The target is a dinitrogenase iron-molybdenum cofactor biosynthesis protein, or one domain of it: MKICVTATGPGLEAPADPRFGRCAYFVIVDVDTMVAESISNSSASAASGAGIQAAQTIANAGAAALITGNIGPNAAETLKAAGVKVYLASGGTVREAVERFKKGELTETSSASVQPHSGMGRGGGRGGGRGGGRGQGGQNR

The starting binder is a nanobody, numbered sequentially along its chain: EVQLVESGGGLVQAGGSLRLSCVASGISLKNRQSAWYRQPPGNERDWVATIFESATFYADSVKGRFTVSRDNAKNTLYLQMNSLEPEDTATYYCWDNGFGIWGQGTLVTVSS

Modelled complex:
């Protein structure tokens, strides 16, 4: 299975890039082997449509999931139509983002319609609630 | 309305096996990222295993001994635990990423 991380450079040790359409690279990681293929984002300087073009690139690379910091609504809809699930992460390297994804620590954007962030931190939960260990190393409170 | 209910815990001798179940209600587990965590007595919760679509991931301490699976028709997540060791003693929780919720937990005690 392949997943994509938006990055500032190539490879697993590159910093993750919070920007989706304007990131420098798409790093495609095979999560079974941890082999990475890095694709330079040719749309990063586009006057318009950078997010849609980036979404098409990721879908064509065969990624089942995308890890990024921000994504525009049109790009998110394009990825959803292609069956690519979107996860939010901030900071760290590509490798660290993939590891957090494997642990279920990242928040999926498309499921948020039934799960407003319930108000205890970054907006993530803490304190007396049952969800105190919600894989929150990567989630806000 | 959304609930995760774990079961199948108990007392078992070292080297034994257990199968844990997590029944979901109010949501479908199909195509979701779901995980098992465990909390050893007096310690923090540790990640055990994750299932995402057809892919499975395991903590190093359980690889080769534990298997996570899902039955979409029964809306149930499973953890098959083989070759149990005393270090596996913990309360086991299932976790659904999309709703950010935990079950109530099921206690597994492995005696030497």

The target's site joins helix residues F101, K102 and K103 to the G104–E108 loop, flanked by A65, K85 and Y87 on strands and M1, V31 and A64 in other loops. All structures and binding outcomes here come from computation, and none has been measured. Each trial mutates the template, meaning the best design so far.

Binder W95, in CDR3, hydrogen-bonds to the backbone of target G104. Is W95Q predicted to improve on the template? No, it is a step backward. The variant has no reliable pose, suggesting that a flexible amide cannot replace the large, rigid indole.

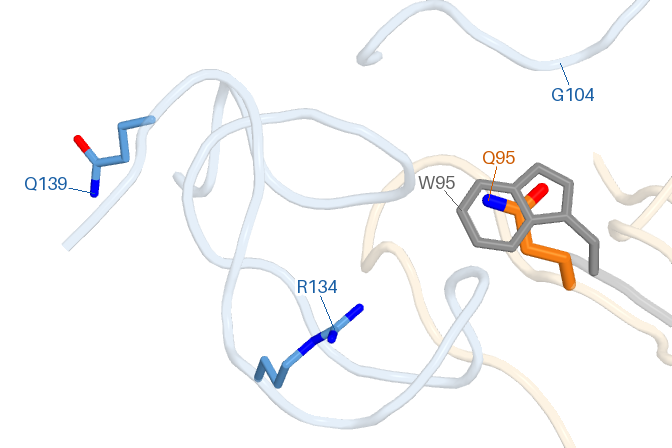
W95Q near target G104, with the old side chain gray, the new one orange and target residues blue. Here and below, any dashes link polar atoms that lie close in one sampled model; the description keeps to bonds found in a majority of the models.

Binder G98, in CDR3, grazes target S111. What is G98P expected to do to target engagement? It probably strengthens it, and the variant becomes the template. The pose shifts, proline brushes target E108, and binder N97 loses its hydrogen bond to target G104. These contacts do not explain the gain.

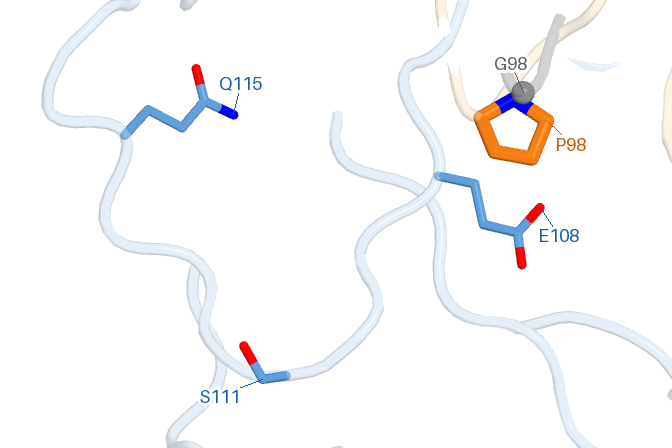
G98P with target E108, S111 and Q115.

Binder A55, in CDR2, rests against target M1. Is the A55M version expected to be a better binder? No, a poorer one. Methionine still meets only M1, so its extra length may add bulk with nothing new to grip.

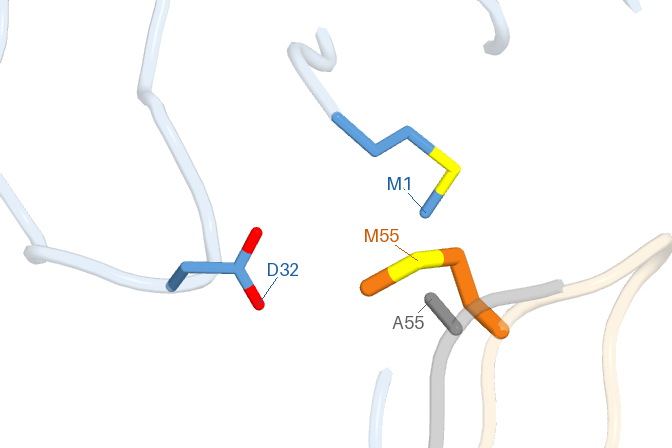
A55M with target M1 and D32.

Binder G100, in CDR3, has no lasting contact with the target. Would you expect G100R to destabilise the complex? No, the complex is likely much more stable, and G100R joins the template. Arginine hydrogen-bonds to target T107, while the pose shifts and binder N97 loses a bond to the target's E108 backbone. A long hydrogen-bond donor seems well suited to reaching this polar loop.

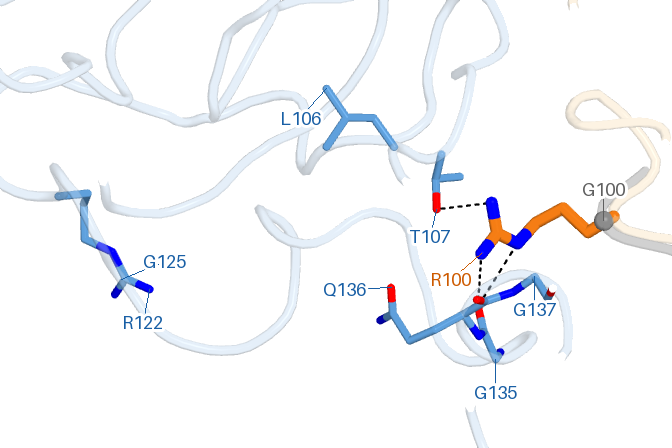
G100R with target residues including L106 and T107.

Binder N97, in CDR3, hydrogen-bonds to the backbone of target L106. Would N97F make predicted binding worse or better? Far worse. No dependable pose emerges, perhaps because the ring crowds the loop and cannot donate a hydrogen bond.

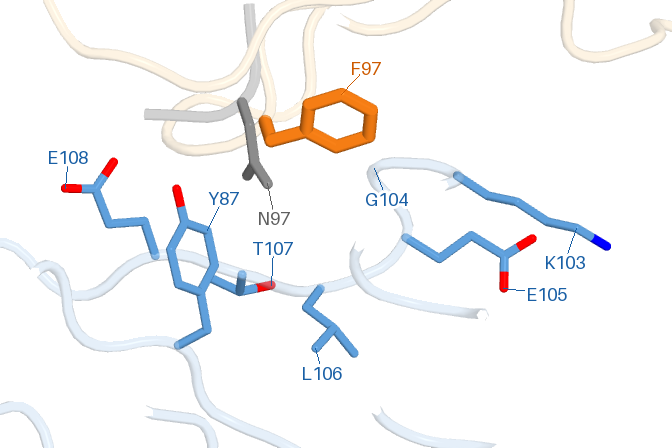
N97F with target Y87 and the K103–E108 stretch.

Binder P98 brushes target E108, and binder R100 hydrogen-bonds to target T107. Is P98K/R100F predicted to bind more tightly, and so worth synthesizing? No, it is predicted to bind worse. In a shifted pose, lysine forms a salt bridge with E108 and touches target S110, while phenylalanine merely leans on T107. The lost hydrogen bond may outweigh the new charge pair, but the two effects cannot be separated.

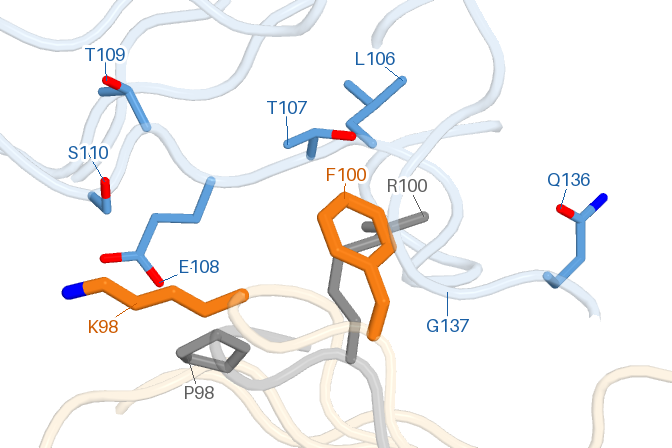
P98K/R100F with the target's L106–S110 stretch.

The template's N97 bonds to the target's L106 backbone. Is N97T predicted to be an improvement? No, the two are roughly equal, and the template keeps asparagine. The pose adjusts and threonine nestles against target G104. A small side chain can apparently manage here without the L106 bond.

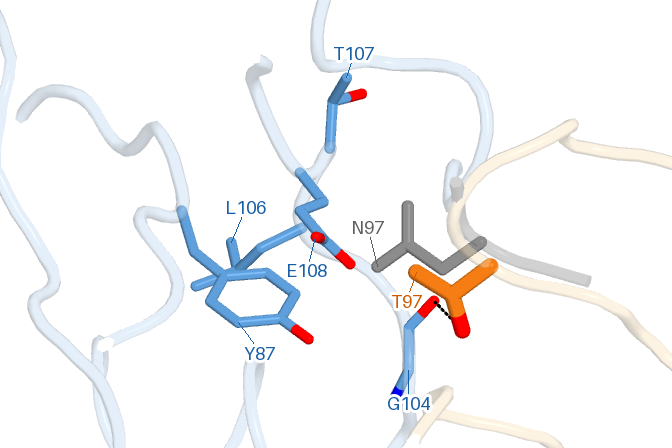
N97T with target Y87, G104 and L106.

Binder N31, in CDR1, grazes target K85, while binder F57, in CDR2, lies against target V31, F101 and K102. How is N31D/F57Y expected to affect engagement? It probably weakens it. The pose moves, aspartate only skims K85 despite their opposite charges, and tyrosine keeps V31 and K102 but loses F101. This trial alone cannot assign the loss to either mutation.

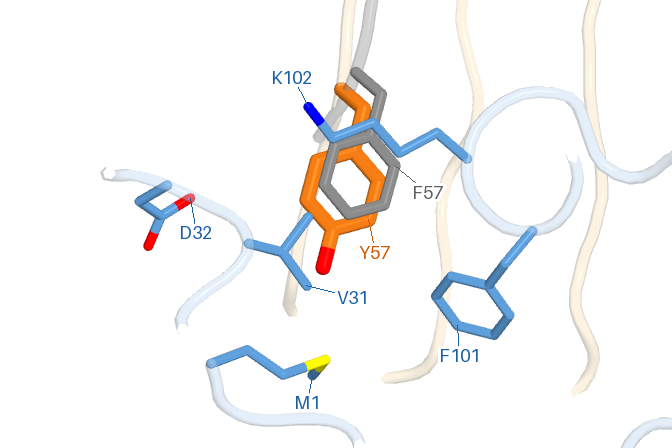
F57Y with target V31, F101 and K102.

Binder P98 makes only glancing contact with target E108. Is the P98R version expected to be a better binder? No, they are on par, so proline stays. Arginine settles against E108, and the shifted pose gives binder R32 a salt bridge to that residue but separates binder F57 from target F101. The gains and the loss may cancel.

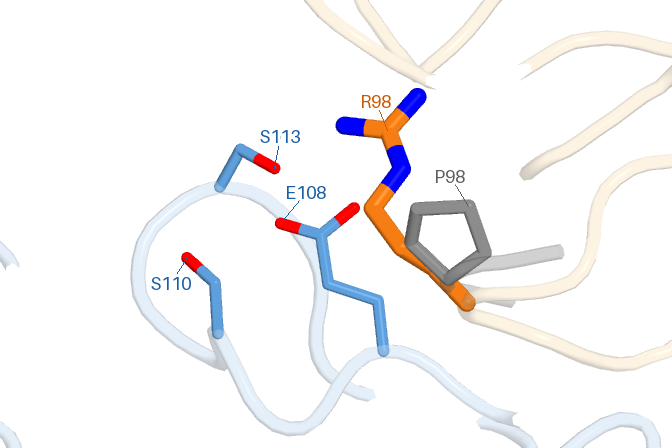
P98R with target E108, S110 and S113, the old binder overlaid on the new pose.

Binder N97 has its hydrogen bond to the target's L106 backbone. Would you expect N97H to destabilise the complex? Yes, likely by a wide margin. Histidine bonds to the backbone of target G104 instead and presses against G104 and L106 in an altered pose. With both rings faring badly and threonine tolerated, size seems to matter more here than hydrogen bonding.

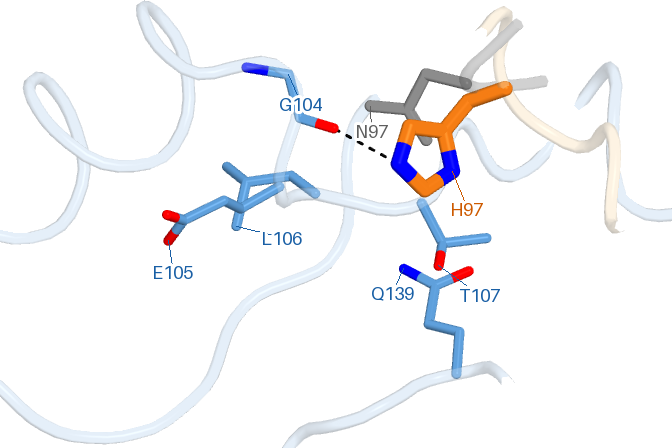
N97H with target G104–T107, the old binder overlaid on the new pose.

Binder F57 contacts target V31, F101 and K102. Would F57Y alone make predicted binding worse or better? Worse. The pose shifts, and tyrosine reaches target M1 but again loses F101. Its hydroxyl may fit this largely nonpolar patch poorly, which could also account for the N31D/F57Y result.

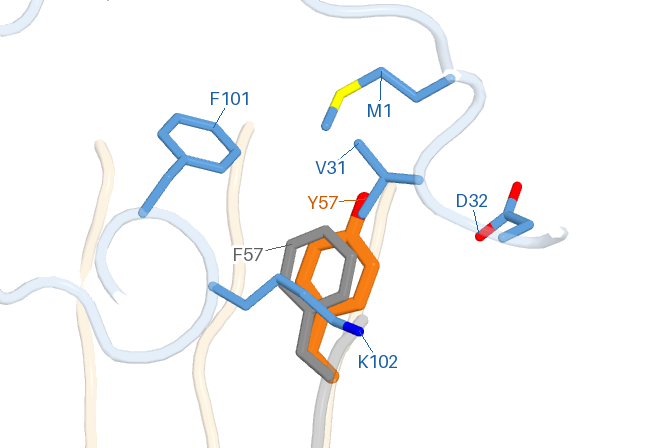
F57Y with target M1, V31, F101 and K102.

Binder F52, in CDR2, spans target M1, A64, A65, K85, Y87 and F101. Is F52I worth making if the goal is higher predicted affinity? No, it is expected to bind worse. The binder repositions, and isoleucine retains only M1 and F101. It seems too small to fill the space the ring occupies, though both are hydrophobic.

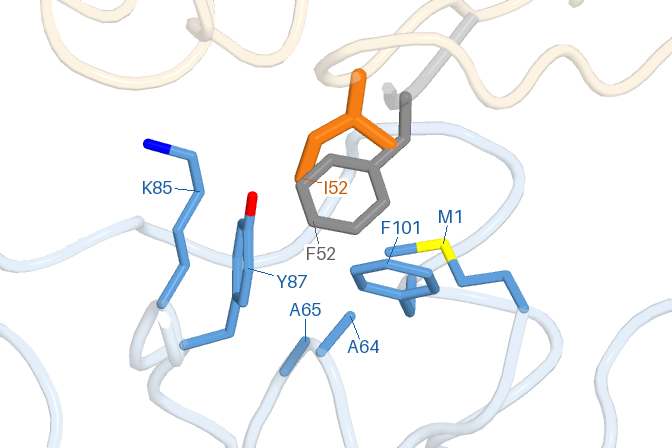
F52I with target M1, A64, A65, K85, Y87 and F101.

Binder W95 donates a hydrogen bond to the target's G104 backbone. Is W95H predicted to improve on the template? No, it is a large step backward. The pose changes and histidine hardly reaches G104. Like glutamine, it can donate a hydrogen bond, so tryptophan's size and shape are probably what put the donor in place.

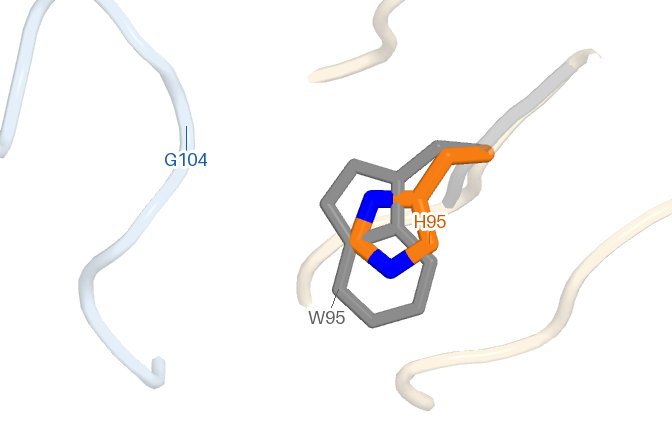
W95H with target G104, the old binder overlaid on the new pose.

Binder F57 sits against target V31, F101 and K102. What is F57P predicted to do to engagement? It probably weakens it greatly. Proline keeps only K102. The shifted pose adds hydrogen bonds from binder W47 and R100 to the backbones of target K102 and E105, respectively, but these apparently cannot offset the lost packing or possible strain in CDR2.

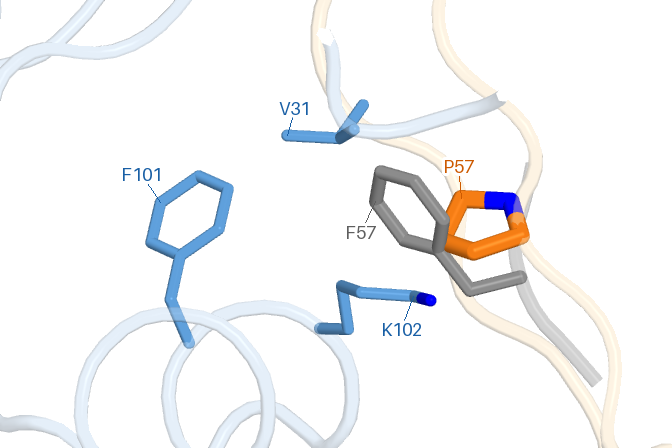
F57P with target V31, F101 and K102.

Binder F57 covers that same patch, and binder R100 hydrogen-bonds to target T107. Is the F57W/R100Y version expected to be a better binder? No, a much poorer one. Tryptophan keeps V31, F101 and K102, but tyrosine finds no stable partner, and binder W47 comes away from target K102 as the pose shifts. Either the larger ring or the missing arginine could be responsible.

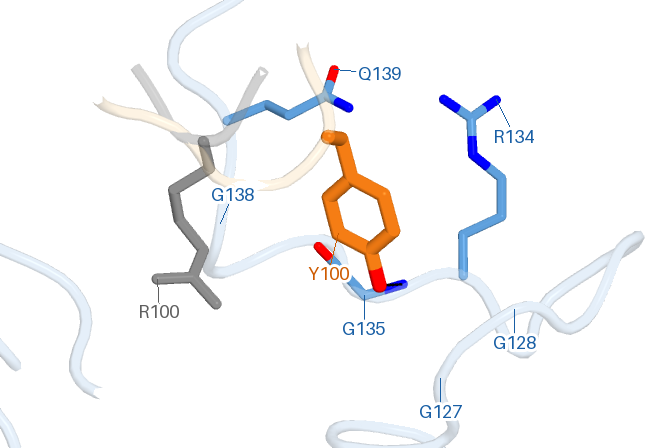
R100Y with target residues including R134 and Q139, the old binder overlaid on the new pose.

Binder Q33, in CDR1, hydrogen-bonds to the backbone of target F101, and binder P98 brushes target E108. Would you expect Q33M/P98G to destabilise the complex? No, it is likely stabilised, and this variant becomes the template. In a shifted pose, methionine lies against target Y87, F101 and G104, while the restored glycine makes no lasting contact. Nonpolar packing between the aromatic rings may help, but neither mutation is tested alone on this template, so the credit belongs to the pair.

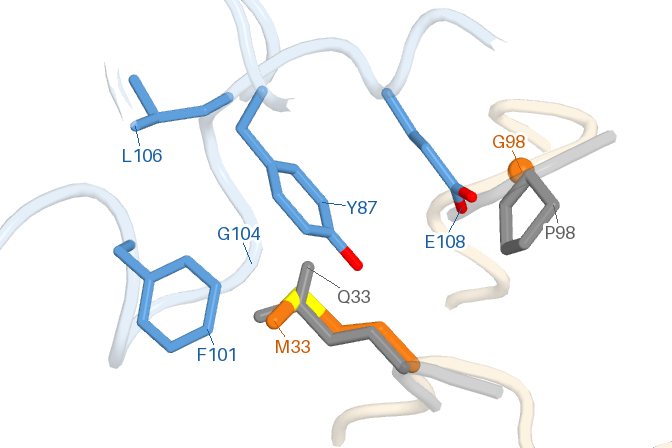
Q33M/P98G with target Y87, F101, G104, L106 and E108.

The best design overall differs from the start by Q33M/G100R and is predicted to bind far better, with a confidently modelled interface: EVQLVESGGGLVQAGGSLRLSCVASGISLKNRMSAWYRQPPGNERDWVATIFESATFYADSVKGRFTVSRDNAKNTLYLQMNSLEPEDTATYYCWDNGFRIWGQGTLVTVSS

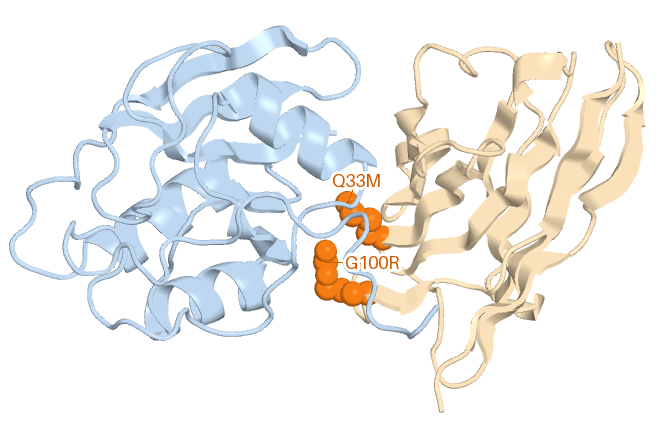
The final complex, with the target pale blue, the binder pale orange and side chains that differ from the start as orange spheres.

Against this target, the predictions favor nonpolar packing around F101 combined with hydrogen bonds to the neighbouring backbone. On the binder, that means phenylalanine at 52 and 57, alanine rather than methionine at 55, and possibly methionine at 33. Along the target's G104–T107 loop, they favor binder tryptophan at 95, a small residue such as asparagine or threonine at 97, and arginine at 100, which in the final model bonds to both T107 and the E105 backbone. Binder Y37, W47 and T50 hold target K102 and K103, and binder E53 forms a salt bridge with target K85, though none of these four is varied.

The predictions disfavor smaller side chains at binder positions 52 and 95, rings at 97, and tyrosine or proline at 57. Aromatic residues at 100 also fare poorly, though they appear only alongside other mutations. Position 98 shows no consistent preference, and a positive charge there, facing target E108, brings no predicted gain.